The target is 4a-hydroxytetrahydrobiopterin dehydratase from [Candida] intermedia. Its site combines a helical face, a neighbouring strand and nearby loops, and the binder is a 65-residue minibinder. All structures and binding outcomes here come from computation, not measurement.

Target sequence: MRQSLIRATKATKLPLASIQKELDLINQNLPKPRWVVRSHESDQGSGTEIEGNYTLKTFAKTWEFLNTAAMHAQKARHHPTITTTYNRIKFTITTHDVGNQITNKDIRLAQAIESSYSTNFADIGRVAQVKRPESSLKEASKIINDLTKK

Starting binder: EFFLPFVFFPDPDGRRTFEFYISPDDDDDDDDDFFRFIMELLRSLKKLLFEKFDDDDLTIEIKFI

A model of the two together, with the target as the first chain:
Amino acid sequence: MRQSLIRATKATKLPLASIQKELDLINQNLPKPRWVVRSHESDQGSGTEIEGNYTLKTFAKTWEFLNTAAMHAQKARHHPTITTTYNRIKFTITTHDVGNQITNKDIRLAQAIESSYSTNFADIGRVAQVKRPESSLKEASKIINDLTKK
Amino acid sequence: EFFLPFVFFPDPDGRRTFEFYISPDDDDDDDDDFFRFIMELLRSLKKLLFEKFDDDDLTIEIKFI
């Protein structure tokens, strides 16, 4: 039994049904699914990945979450592609060693990131998705007021 | 040991994407050094972006290879 742990460190491509089952577990308490399967074609053939999108309340919280995700990636020895714009982060996770396909490593990293978000970063009813440029005047005034405080 | 960042500047209507490619060195036992490099990179990118107030002005993409 213990010897199989060393041999199990090699990643194996998961069937699509197994991937979706695992994502359903990650997404089960969310109002909408966050982690989804994406497929793509390239000159080197087709690939699959899982993608999770996050919107944080502030730029500062976004970078705190990014740092937390980096810690999870380091512990797992498995790293996502990170795409970030102001208060939004996209994680894209795939396993290169098996031809850019989805393995348990990808699932486990996504679960760790999602669990950390739910525990430390999710706010009830305060997602930054309602910030629009034309309706952001109150927010801009608050930022200017905070910058001028003594 | 670690690859330097690669920066790509597409010139669409005011949007820029900075791409960084990072390859961990599997032969090195310096996991703490790699993690320190990643955290310093993230800190530097945060400072680069600190000045913007508009949504979607700059996008950072970090790829591990």

At the start, the binder's helix lies against target F59, W63, N67, A70, M71 and Q74. Its third strand pairs with the target's strand through backbone hydrogen bonds to I82 and T84. Each step mutates the working design, meaning the best binder so far.

Q: What do K52→R and I62→V do together?

A: Predicted binding is much weaker, and both are dropped. Binder K52, in the helix, has no lasting target contact, while I62 pairs its backbone with target I82. Valine could make the same backbone bond, but the variant cannot be placed reliably, so the cause stays open.

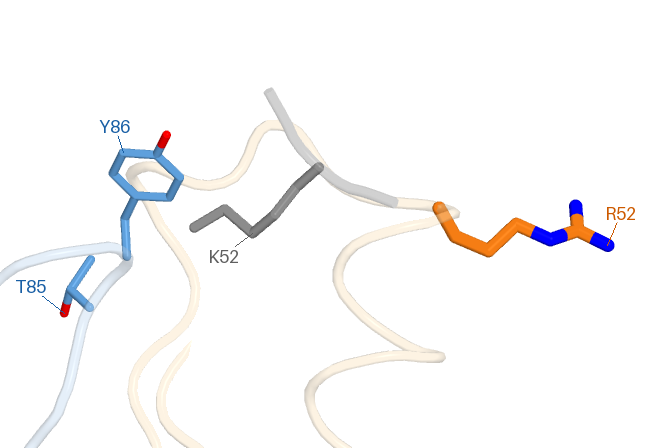
K52→R near target T85 and Y86, with the old side chain gray, the new one orange and target residues blue. Only one of the repeated predictions is pictured each time, with dashes for its possible hydrogen bonds; a bond that most other predictions lack is treated as absent in the text.

Q: How do F2→R, F35→M and D55→P fare?

A: They come out far behind in the prediction and are discarded. Binder F35 rests on target A70, M71 and Q74, whereas the loop residues F2 and D55 contribute little contact. Losing the ring may matter, but with simultaneous mutations and no dependable complex, none can be singled out.

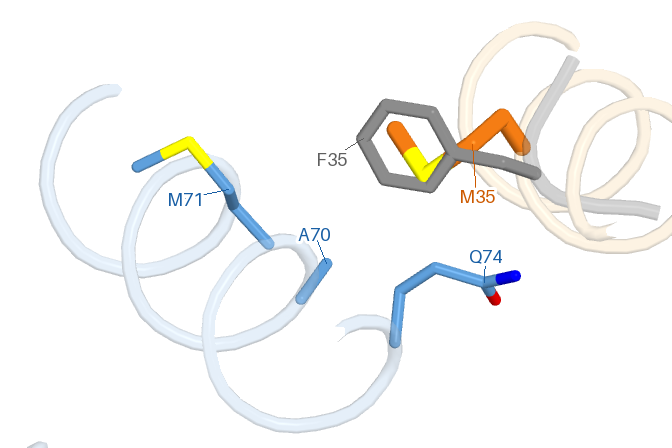
F35→M beside target A70, M71 and Q74.

Q: What follows from L45→V in the helix?

A: Predicted binding is weaker, so leucine stays. Valine still meets target W63, but the binder shifts. Its L41 reaches target L147, while its D31 loses a hydrogen bond to target Q74 and a salt bridge to R77. The shorter side chain may seat the helix differently.

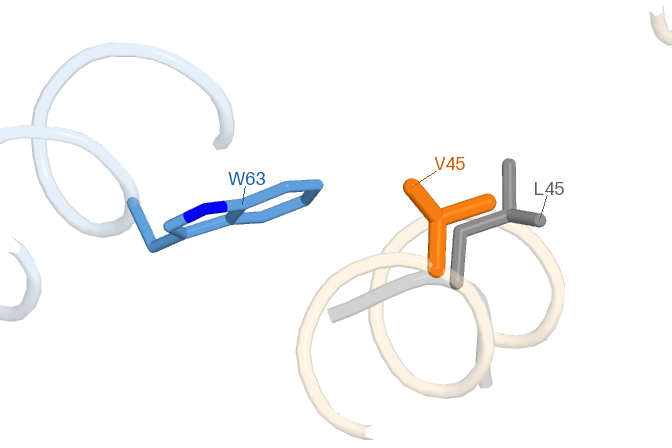
L45→V next to target W63.

Q: And L42→F, one helical turn away?

A: It is predicted to be helpful and joins the working design. Leucine touches only target W63, while phenylalanine also reaches L66, N67 and A70. The larger, flat ring probably fills space along the target helix that leucine leaves empty.

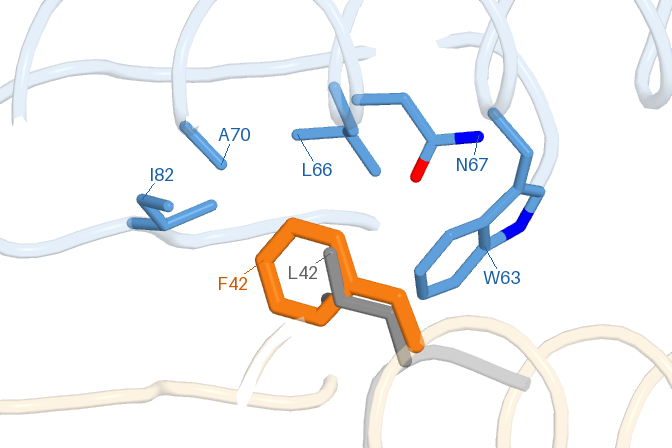
L42→F among target W63, L66, N67, A70 and I82.

Q: What happens with L45→M and D54→R?

A: The pair is predicted to be very harmful and is not kept. Binder L45 lies on target W63, and loop residue D54 only grazes target E134. The variant has no trustworthy placement, and the effects of altered packing and reversed charge cannot be separated.

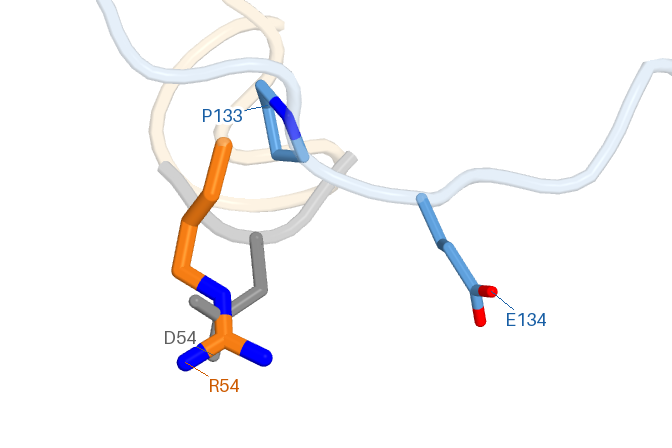
D54→R near target P133 and E134.

Q: What does reversing a helix charge with K46→E do?

A: Predicted binding is about the same, and the working design is unchanged. Although the binder shifts, glutamate lies against target F59 and W63 as lysine does. These rings may care more about the side chain's carbon stem than its charged tip.

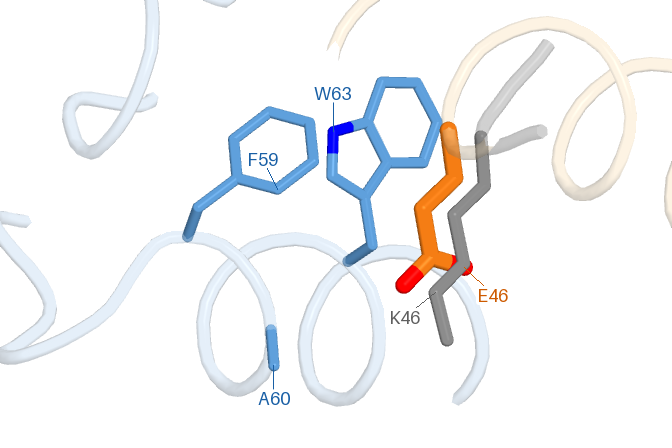
K46→E beside target F59, A60 and W63.

Q: How does L48→R in the helix turn out?

A: It falls far behind in the prediction and is rejected. Binder L48 has no persistent target contact, yet the variant yields no reliable complex. The contacts do not explain this, though a charge here might disturb the binder's own hydrophobic packing.

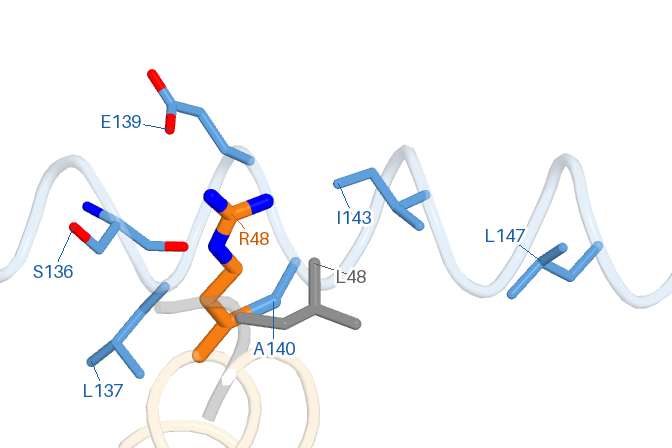
L48→R with target L137, A140, I143 and L147.

Q: What about R15→L in the second strand?

A: It is predicted to be harmless, with no clear gain, so arginine stays. Leucine picks up target L137, where arginine has no regular partner. An added hydrophobic contact, here away from the main site, need not improve a design.

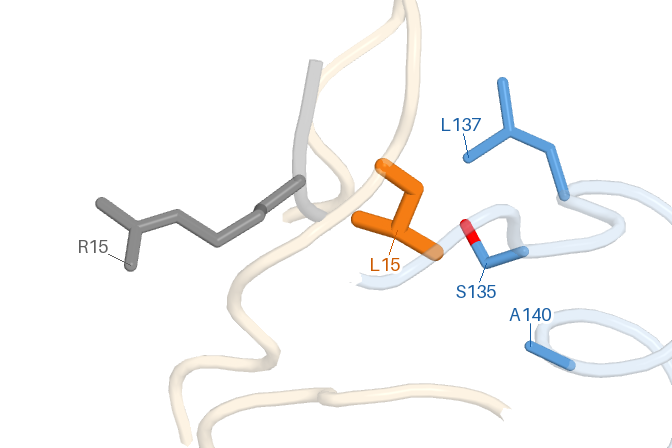
R15→L near target S135, L137 and A140.

Q: What comes of combining L45→H and K46→R?

A: Predicted binding is far weaker, and neither is retained. Both original helix residues lean on target W63, with K46 also on target F59, and the variant cannot be positioned with confidence. Polar histidine may suit this aromatic patch poorly, but arginine could share the blame.

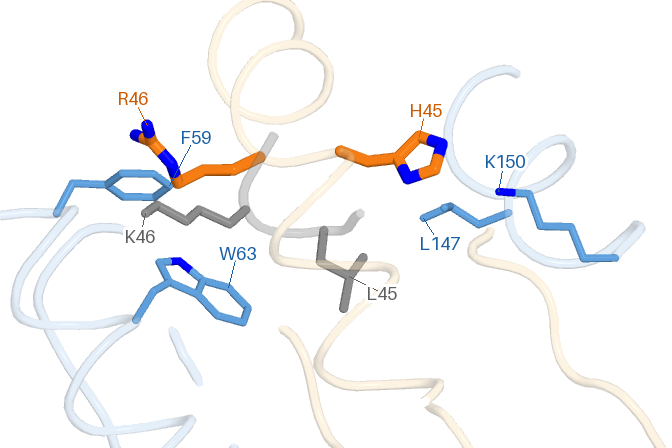
L45→H and K46→R with target F59, W63, L147 and K150.

Q: What is the effect of F42→W?

A: It is predicted to be very harmful, so phenylalanine remains. Its fit against target W63, L66, N67 and A70 gives way to an uncertain complex. Since phenylalanine beats both the smaller leucine and the larger tryptophan, this space probably has a size limit.

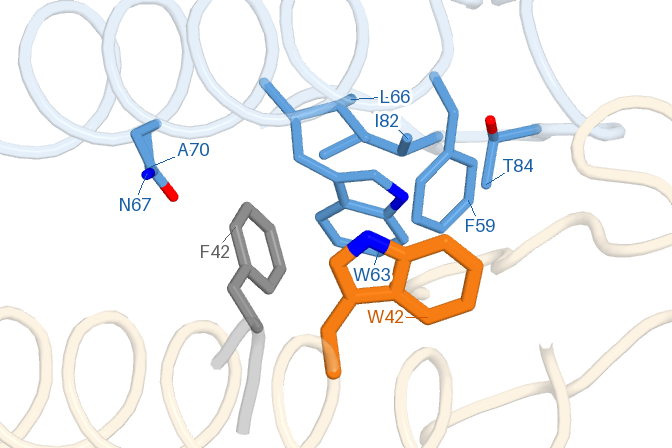
F42→W among target W63, L66, N67, A70 and I82.

Q: Where do D56→E and L58→V lead?

A: The pair comes out ahead in the prediction, and both enter the working design. Binder D56, in a loop, has no steady partner, but the longer glutamate forms a salt bridge with target R88 and touches V130. Strand position 58 only brushes target T84, T85 and Y86 with either residue. The salt bridge is a plausible reason, although neither mutation is tested alone.

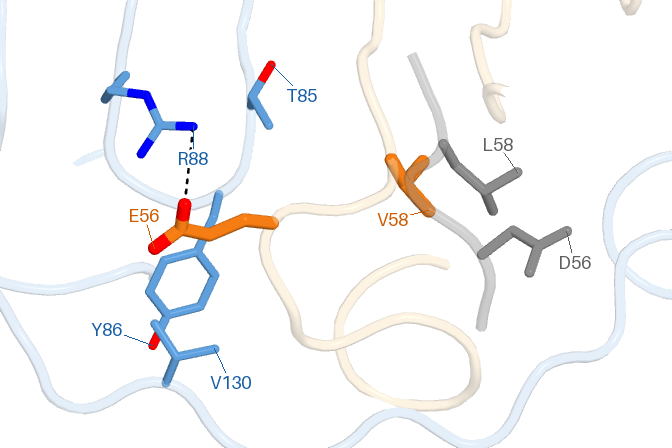
D56→E and L58→V near target T85, Y86, R88 and V130.

Q: How does K46→E behave in this new working design?

A: It again comes out level in the prediction and is not adopted. Either side chain rests on target F59 and W63, suggesting little preference for the sign of the charge.

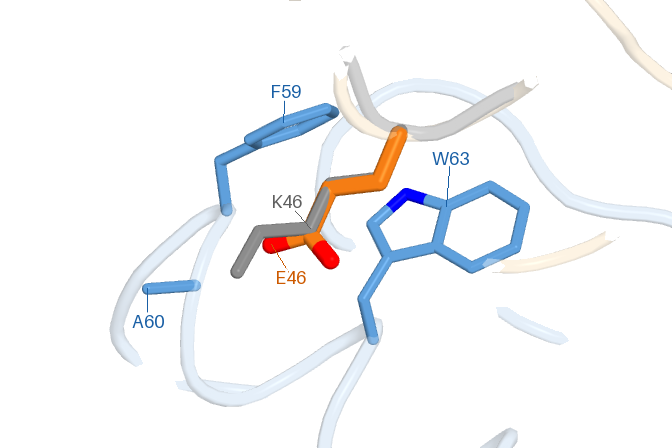
K46→E against target F59, A60 and W63.

Q: What does F64→L do in the third strand?

A: Predicted binding is much weaker, and F64 is kept. Phenylalanine sits against target H79, while the leucine variant finds no convincing placement. A flat aromatic face may suit the histidine ring in a way that branched leucine cannot match.

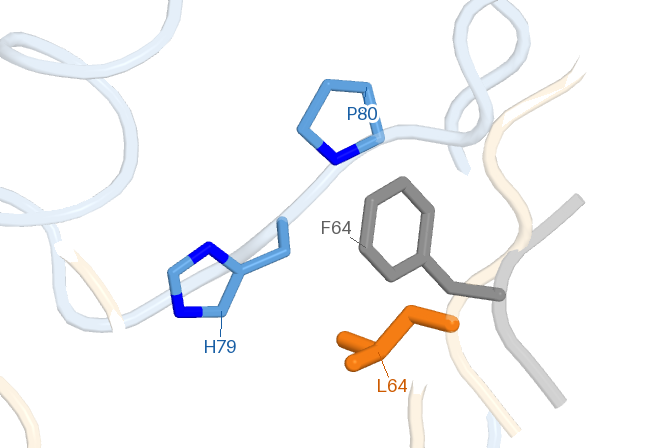
F64→L beside target H79 and P80.

Q: And K46→I?

A: This comes out far behind in the prediction and is set aside. Lysine contacts target F59 and W63, but with isoleucine the complex is too uncertain to read. Since glutamate is tolerated, lost positive charge is an unlikely cause. Isoleucine branches close to the backbone, which may strain the helix or crowd those rings.

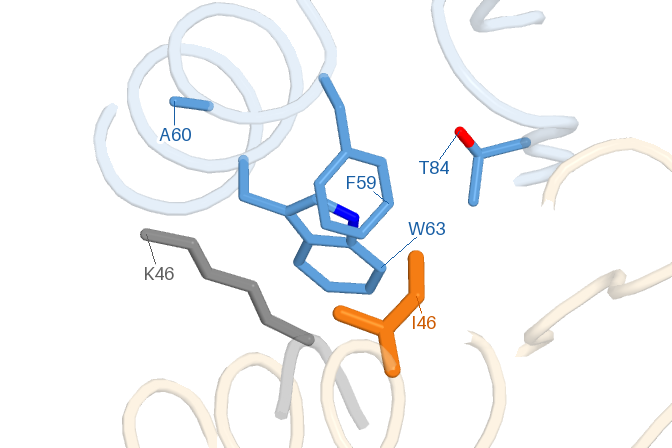
K46→I near target F59, A60, W63 and T84.

Q: What results from D55→P with E61→I?

A: Predicted binding is stronger, and both are carried forward. Binder D55 only skims target P133, whereas proline settles against target F59 and Y86. In the strand, E61 lightly touches target T81, I82 and T83, while isoleucine packs against T83. The binder shifts, and its D31 loses the hydrogen bond to target Q74. Proline may stiffen the loop, and isoleucine generally suits strands, but their shares are unknown. D55→P also belongs to an earlier rejected trio, so a group's result need not apply to each member.

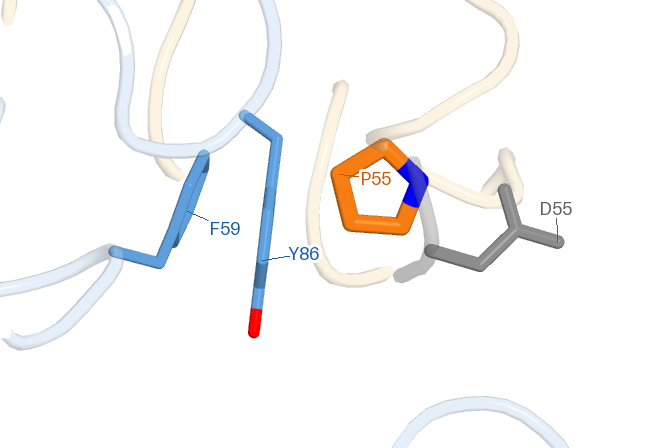
D55→P beside target F59 and Y86.

Q: How do D29→P and K46→H compare with the working design?

A: Predicted binding hardly changes, and neither is taken up. Loop position 29 goes from grazing target R77 to packing against it. Histidine keeps target F59 and W63, adding contact with T84 and a hydrogen bond to W63. As the binder shifts, other contacts form, but its M39 loses target N67 and its F42 loses target L66 and N67. Gains and losses may cancel.

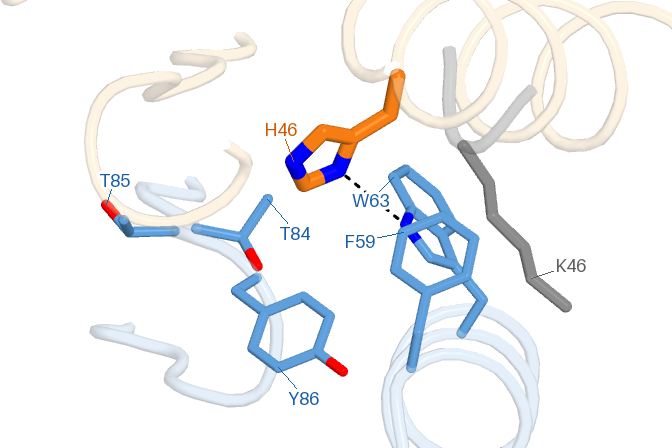
K46→H with target F59, W63, T84, T85 and Y86.

Q: What about F35→L and L49→A, both in the helix?

A: Together they are predicted to be harmless but no better, so the working design stands. Leucine preserves the contacts with target A70, M71 and Q74, while alanine keeps target F59 and loses W63. Binder F34, M39 and I60 gain contacts with target Q74, M71 and W63 respectively, perhaps compensating. A ring at binder position 35 seems dispensable here.

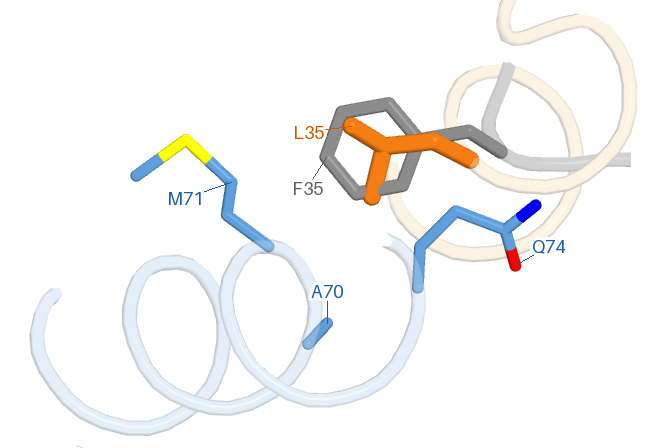
F35→L against target A70, M71 and Q74.

Q: What do P10→I, K46→E and L48→M do together?

A: They come out ahead in the prediction, and all are kept. Binder positions 10, in the first strand, and 48, in the helix, have no sustained target contact before or after. Position 46 stays on target F59 and W63. The binder shifts: its R15 meets target T85, its D31 regains the hydrogen bond to target Q74, and its F50 leaves target F59. Because K46→E alone is neutral in earlier steps, the gain may involve the binder's own fold. Isoleucine supplies a backbone NH that proline lacks, and methionine, unlike arginine, keeps position 48 nonpolar. No variant isolates either effect.

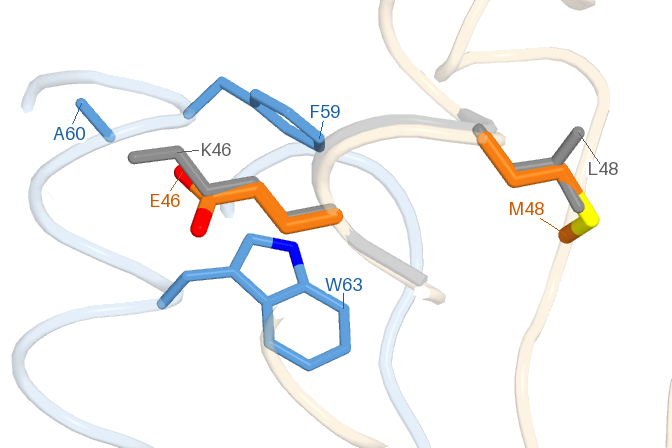
K46→E and L48→M with target F59, A60 and W63.

This last working design is the best overall, with predicted binding far stronger than at the start. It carries P10→I, L42→F, K46→E, L48→M, D55→P, D56→E, L58→V and E61→I.

Final binder: EFFLPFVFFIDPDGRRTFEFYISPDDDDDDDDDFFRFIMELFRSLEKMLFEKFDPEDVTIIIKFI

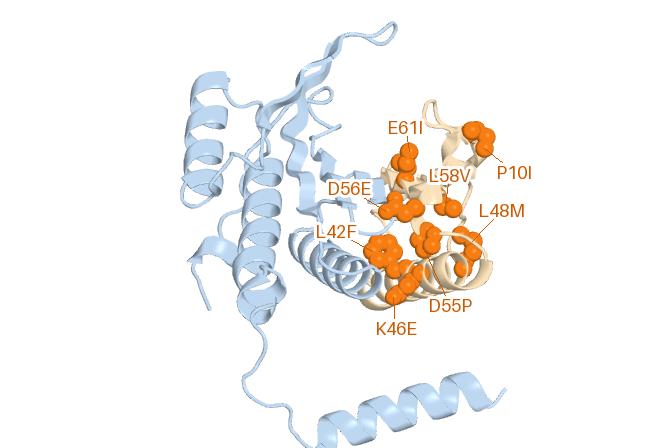
The final complex, with the target pale blue, the binder pale orange and side chains that differ from the start as orange spheres.

The predictions favor a binder helix that covers target F59, W63 and the adjoining surface with well-sized nonpolar side chains: phenylalanine at binder position 42 and leucine at 45, supported by F35, M39 and L49. Positions 35 and 49 tolerate smaller residues, and 46 accepts lysine or glutamate. Binder D31 adds polar links to target Q74 and R77.

They also favor pairing the backbone of binder positions 60 and 62 with the target strand, and placing an aromatic ring at 64 against target H79. Binder P55 on target F59 and Y86, binder E56 at target R88, and binder I61 on target T83 are favored as parts of paired mutations. The single mutations to avoid, by prediction, are tryptophan at binder position 42, valine at 45, isoleucine at 46, arginine at 48 and leucine at 64.